Editing a nanobody against an Alba-like protein

A tyrosine on a helix near the target's N-terminus marks this binding site, which extends across neighboring strands. The target is a DNA/RNA-binding protein with an Alba-like domain, and the binder is a nanobody.

Target sequence: MAYATAVMMHFQSGAKVLTVKARGRSISTAVDVVEVVRRRFFAGKLAIREISIGTQVLGEGSDIRNVSTIEIKVEKTG

Starting nanobody: QVQLVESGGGLVQAGGSLRLSCAASERTSGFAYLGWFRQAPGKEREFVAAIDSFDGKTDYADSVKGRFTISRDNNKNTISLQMNSLKPEDTAVYYCAASDIYVSGLREDTVDHWGQGTQVTVSS

This is the structural model for those sequences.
């Protein structure tokens, strides 16, 4: 709910586009937030324009690991 | 689970400086935002500073702009708050905070992880 409120406040400020970003296990939550906002709060007036996935290396030395990333670009259409 | 641990608090005279640090218990945690809030006695907790972990862009409360600097340390799971020109009204418990998801900024209601807090006391 709090993240959905943050998205709505972003668009209430006059913005038309927002990119939601997350890494690793937070990717699932980011998708949930976008879907809740799109389906429940904008009723088809928010388009998913781009979904980008990738990999980021976190840590250093012997504690390096690859972490998946997502960026979801949404646009207000109404 | 993920724990945030603050350090560097203490007592300092007005006009002095302190450097706070915050480290995540998991070195590879992929937080979207990290930052600091503070709570003075009898007041609500307020935003101080945040850094976007994707592009490093910083944001500050108006009351601390020009005096405080947030930065990320080399291992990327540690942030610091350099506090210069300290005033008695900066006296508070300072909390490290992190959110898992980037939306548009670090908001208190989107903080997923809080530290236990470190006391900063500025004497006149």
């Amino acid at each position: 709910m709090a993240y959905a409120t943050a998205v709505m406040m972003h668009f209430q400020s006059g913005a038309k586009v927002l990119t939601v970003k997350a890494r690793g296990r937070s990717i699932s939550t980011a998708v949930d937030v976008v879907e809740v906002v799109r389906r429940r709060f904008f009723a088809g007036k928010l388009a998913i324009r781009e979904i980008s996935i990738g990999t980021q290396v976190l840590g250093e030395g012997s504690d390096i690991r690859n972490v998946s990333t997502i960026e979801i670009k949404v646009e207000k259409t109404g | 689970q993920v724990q945030l641990v603050e350090s560097g608090g203490g007592l300092v005279q007005a006009g002095g400086s302190l450097r706070l640090s915050c480290a995540a218990s998991e070195r590879t945690s992929g937080f979207a935002y990290l930052g600091w809030f503070r709570q003075a006695p009898g007041k609500e907790r307020e935003f101080v500073a945040a850094i976007d972990s994707f592009d490093g862009k910083t944001d500050y409360a108006d009351s601390v702009k020009g005096r405080f600097t947030i930065s990320r340390d080399n291992n990327k799971n540690t942030i610091s708050l350099q506090m210069n020109s300290l005033k008695p009204e900066d006296t508070a418990v300072y909390y490290c905070a992190a959110s898992d998801i980037y939306v548009s900024g670090l908001r208190e209601d989107t903080v997923d992880h809080w530290g236990q807090g470190t006391q900063v006391t500025v004497s006149s």

Nothing here was measured: all structures and outcomes are computed predictions. Residues are numbered sequentially along each chain, not by an antibody scheme. Each candidate edits the reference, meaning the best nanobody so far.

1. Would G30->A + Y102->L hurt how the nanobody sticks? No, likely no real effect. In CDR1, the added methyl rests against target R23. In CDR3, leucine keeps tyrosine's packing and backbone hydrogen bonding with target K21, an interaction that apparently needs no ring.

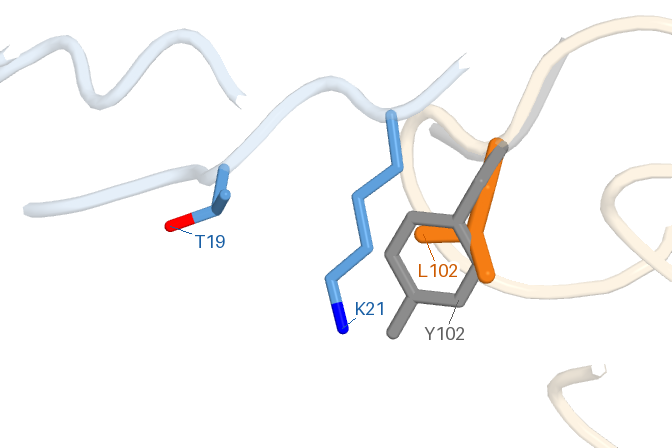
Y102->L beside target T19 and K21, with the old side chain gray, the new one orange and target residues blue. Only one of the repeated predictions is pictured each time, with dashes for its possible hydrogen bonds; only those that persist from model to model count as bonds in the text.

2. Is predicted binding stronger or weaker with S29->D + D100->K? Stronger. Serine only grazed target L58, whereas aspartate forms a salt bridge with target R65, packs against L58 and V67, and makes a backbone hydrogen bond to R23. Position 100 keeps its backbone bond to target Y3. The new charge pairing may explain the gain, though neither edit is tested alone. This becomes the reference.

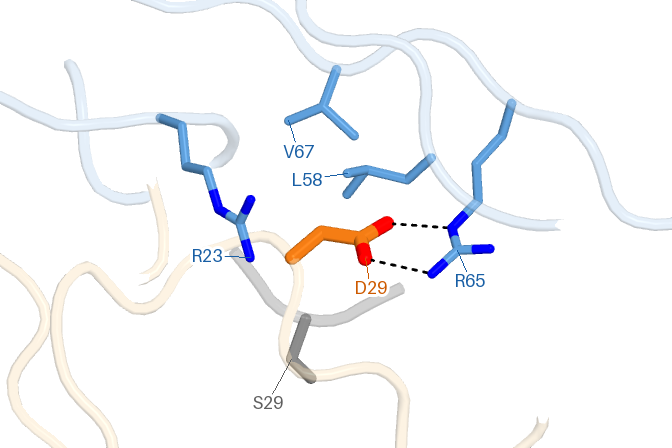
S29->D with target R23, L58, R65 and V67.

3. Does T28->V + Y102->F push the modelled affinity up or down? Down. Threonine's backbone hydrogen bond to target R23 disappears with valine, while phenylalanine preserves the contacts with target K21. That points tentatively to position 28.

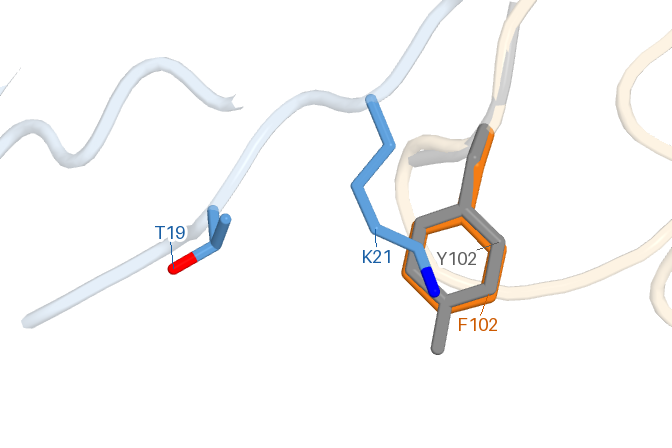
Y102->F beside target T19 and K21.

4. Does D29->E + V103->I bring stronger predicted binding? No, it roughly matches the reference. The longer acid still pairs with target R65. Isoleucine keeps valine's contacts with target A6, V7 and L18 and also reaches Y3. Both edits conserve the chemistry, and the extra reach brings no evident benefit.

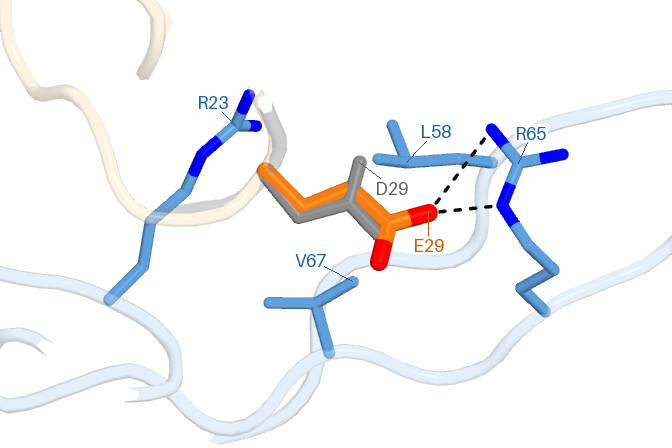
D29->E with target R23, L58, R65 and V67.

5. What is the computed binding verdict on T110->S? Indifferent: no real change. Threonine in CDR3 lay against target A2 and Y3, with a backbone hydrogen bond to Y3; serine hardly meets Y3. New polar contacts elsewhere, including binder D52 with target K21, may compensate.

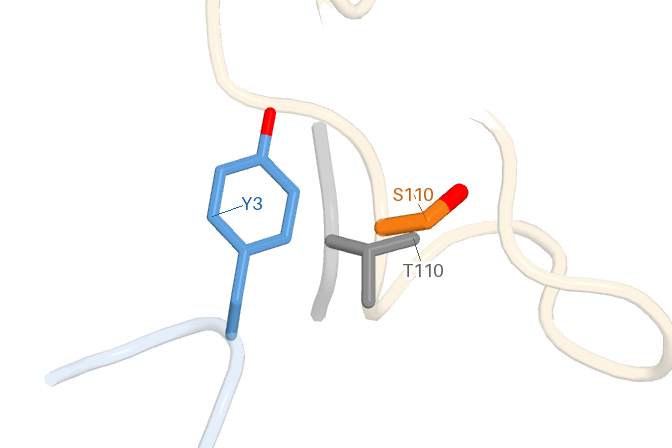
T110->S near target Y3, with the old binder laid onto the new pose.

6. Is I101->Y + S104->T expected to increase affinity? No, a large decrease is expected. Isoleucine nestled among target Y3, S26, T29 and A30, while serine only brushed target H10. The candidate cannot be placed reliably, so its contacts are unknown. Tyrosine may be too bulky for that space between helices.

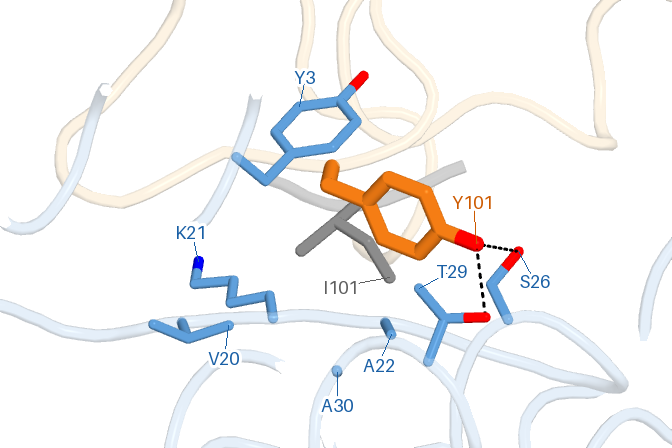
I101->Y among target residues including Y3, S26, T29 and A30.

7. Would G30->H + V103->Y hurt binding? No, the prediction is about level. Histidine adds packing and hydrogen bonding with target R25, and tyrosine covers target A6, V7 and L18 as valine did. Binder T28 and S53 lose backbone bonds to target R23 and Q56, perhaps cancelling any gain.

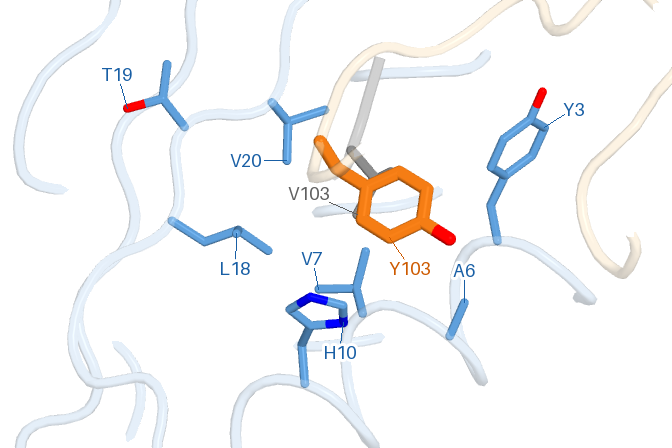
V103->Y among target residues including A6, V7 and L18.

8. Stronger or weaker: which word fits predicted binding with I101->L + V103->L? Stronger. Leucine 101 keeps target Y3, T29 and A30 but trades S26 for the hydrophobic V33. Leucine 103 shifts from target A6 and L18 toward Y3 and V20, retaining V7. Moving the branch point outward may let these side chains sit deeper, though their contributions cannot be separated. This becomes the reference.

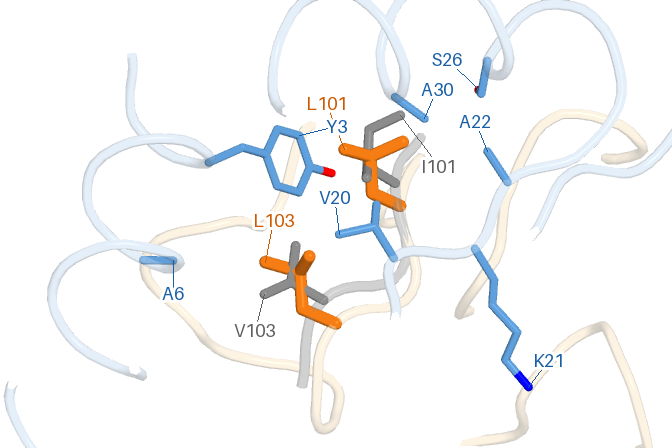
I101->L + V103->L among target residues including Y3, A6, V20 and A30.

9. Which way does F31->E + S99->Y move the computed affinity? Down. Glutamate gains a salt bridge with target R25 and a backbone bond to R23, while tyrosine, like serine, merely skims target Y3. Elsewhere, binder N75 leaves target E60 and binder K100 leaves target S26. An added salt bridge evidently guarantees nothing.

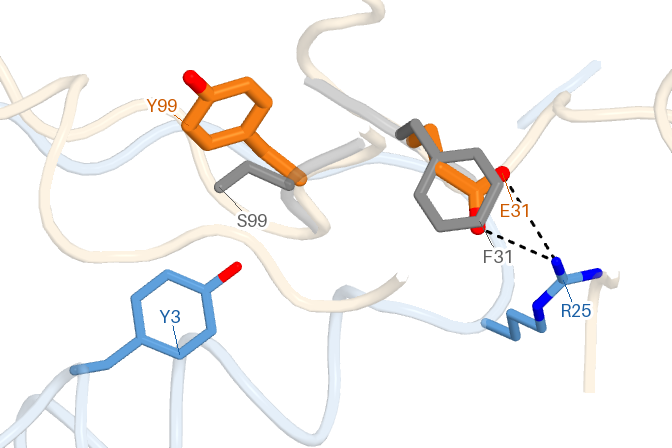
F31->E + S99->Y with target Y3 and R25.

10. Does D112->M strengthen binding in the model? No, binding weakens. Aspartate, late in CDR3, both hydrogen-bonded to and packed against target Y3; methionine finds no lasting partner. Binder R27 also loses its salt bridge with target D63. Leaving Y3 less enclosed may be part of the cost.

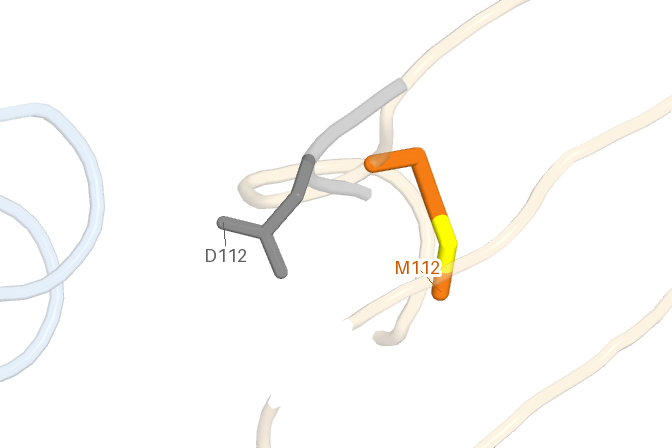
D112->M, with the old binder laid onto the new pose and no target residue near enough to draw.

11. What is the verdict on F54->Q + L101->I? Very unfavorable: much weaker predicted binding. The CDR2 phenylalanine spread over target K21, A22, R23 and T69; glutamine retains only T69 and the backbone bond to Q56. Isoleucine falls short of target V33. Both edits give up packing, and either could contribute.

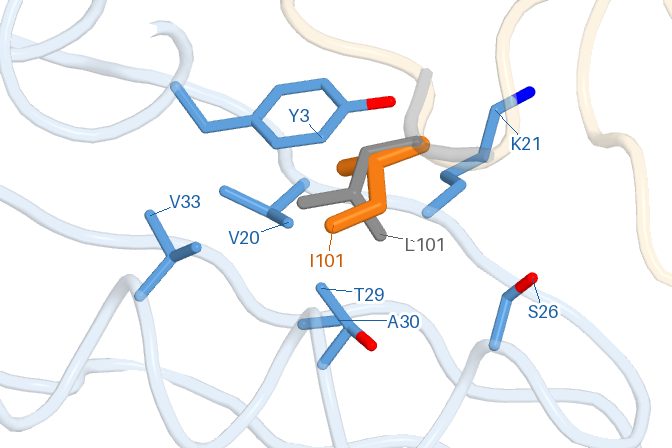
L101->I among target residues including Y3, T29, A30 and V33.

12. Is S53->H expected to raise affinity? No, a decrease is expected. Histidine keeps this CDR2 position's backbone bonds to target R23 and Q56 and even adds a hydrogen bond to R23. The contacts do not explain the drop.

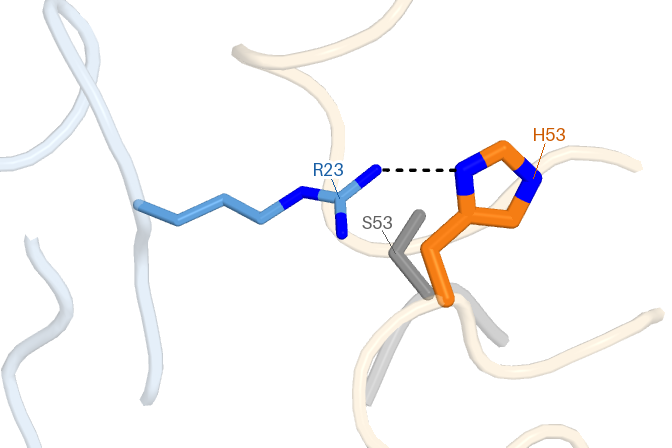
S53->H beside target R23.

13. Would L101->N + T110->Y hurt binding? Yes, it is predicted to hurt badly, and no dependable binding arrangement emerges. Asparagine puts a polar amide where leucine met target Y3, A30 and V33, and tyrosine puts a large ring where threonine met target A2 and Y3. Either mismatch could be responsible.

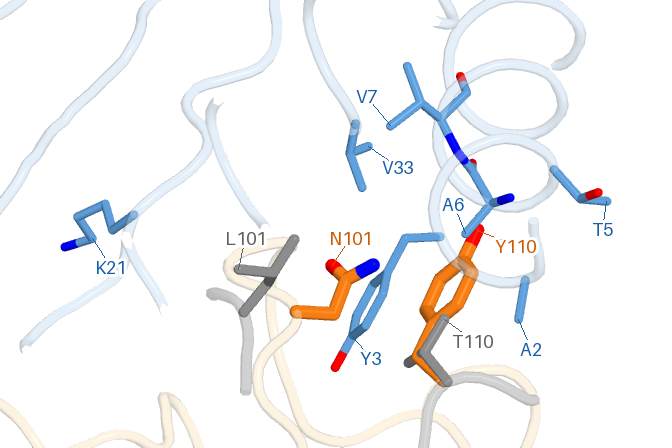
L101->N + T110->Y near target A2, Y3 and V33, with the variant laid onto the earlier design's pose.

14. Is modelled binding stronger or weaker with L101->F? Much weaker. The ring touches leucine's partners plus target V20, but binder K100 and G30 lose their backbone bonds to target Y3 and S26. This lone edit suggests that the pocket takes an aromatic ring only by displacing the surrounding loops.

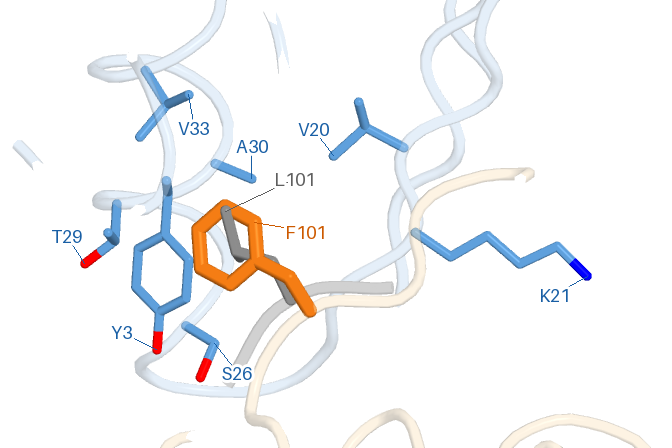
L101->F among target residues including Y3, V20, A30 and V33.

15. Does S53->E + Y102->F send predicted affinity up or down? Neither direction, it seems. Glutamate adds a salt bridge with target R23, and phenylalanine maintains the contacts with target K21. An exposed charge pair may only repay the cost of shedding water.

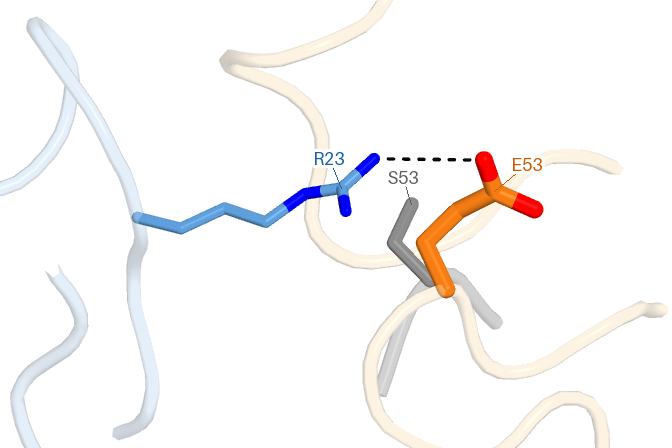
S53->E beside target R23.

16. Does D112->T give stronger predicted binding than the reference? Yes, stronger binding results. Threonine gives up aspartate's hydrogen bond but still packs against target Y3, and binder R107 gains contact with target M9. A compact, uncharged side chain may suit this spot because it stays against the ring, as methionine did not, without burying a charge. This becomes the reference.

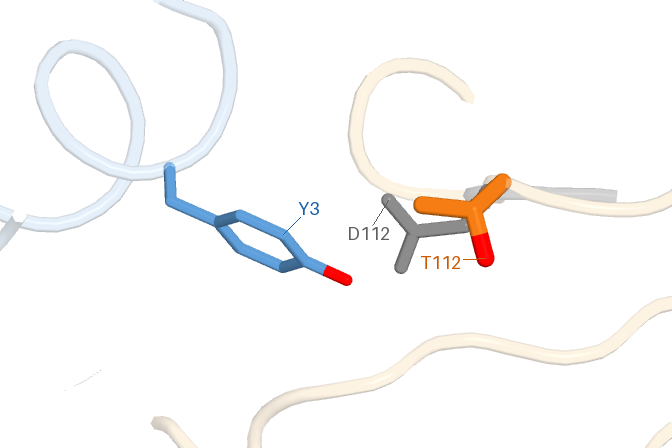
D112->T beside target Y3.

17. What is the model's binding verdict on Y102->S + G105->S? Indifferent: about equal. Serine 102 retains the backbone pairing and packing with target K21, and position 105 stays clear of the target. Elsewhere, binder D52 gains a salt bridge with K21, while binder S53 loses its backbone bonds to target R23 and Q56.

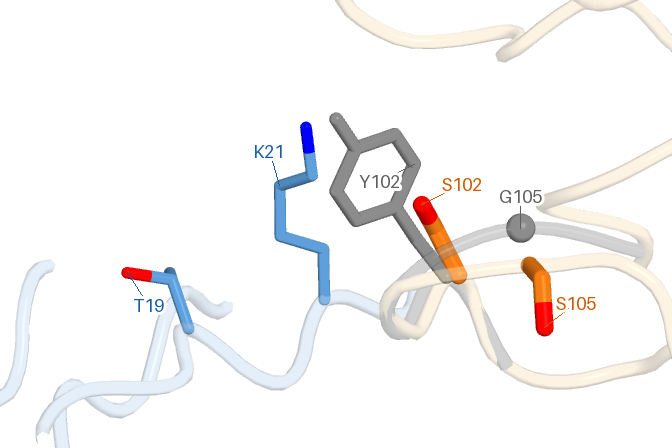
Y102->S + G105->S with target T19 and K21.

18. Is Y102->S alone expected to increase affinity? No, a decrease is expected. The contacts with target K21 persist, but binder F54 slips off target R23 and binder L101 loses its backbone bond to target Y3. A larger side chain may help steady its neighbors, although the contacts leave unclear why adding G105->S avoids the penalty.

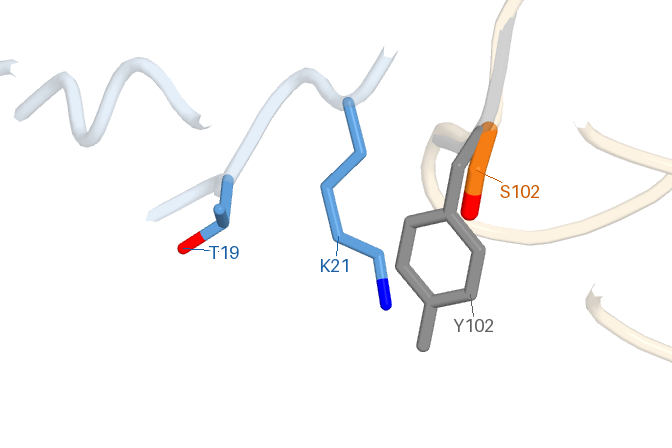
Y102->S beside target T19 and K21.

The best design overall is candidate 16, which carries S29->D + D100->K + I101->L + V103->L + D112->T. It is predicted to bind far better than the starting nanobody, with a confidently modelled interface.

Final nanobody: QVQLVESGGGLVQAGGSLRLSCAASERTDGFAYLGWFRQAPGKEREFVAAIDSFDGKTDYADSVKGRFTISRDNNKNTISLQMNSLKPEDTAVYYCAASKLYLSGLREDTVTHWGQGTQVTVSS

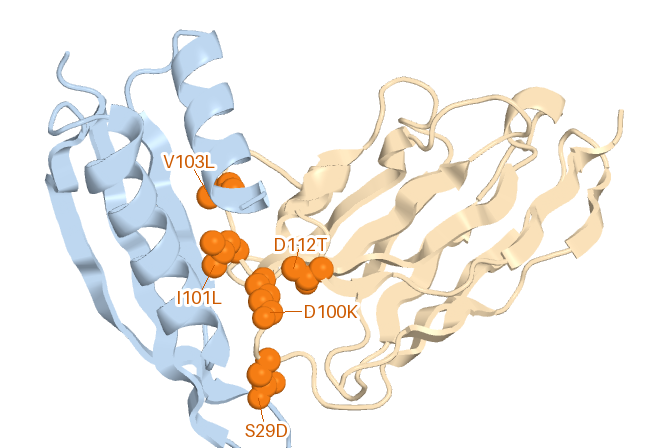
The final complex, with the target pale blue, the binder pale orange and side chains that differ from the start as orange spheres.

The predictions favor a binder that surrounds target Y3 with CDR3. Position 101 is the most demanding, with leucine reaching target T29, A30 and V33. The best design places another leucine at 103 against target V20, lysine at 100 along Y3 and S26, and a compact threonine at 112 against Y3. Position 110 accepts threonine or serine.

Along the target's strands, the predictions favor an acid at binder position 29 facing R65, phenylalanine at 54 over K21 through R23, and a backbone at 102 that pairs with K21, preferably carrying a sizeable side chain. They argue against aromatic or polar residues at 101, methionine at 112 and histidine at 53, and against adding contacts at the expense of existing packing and backbone hydrogen bonds.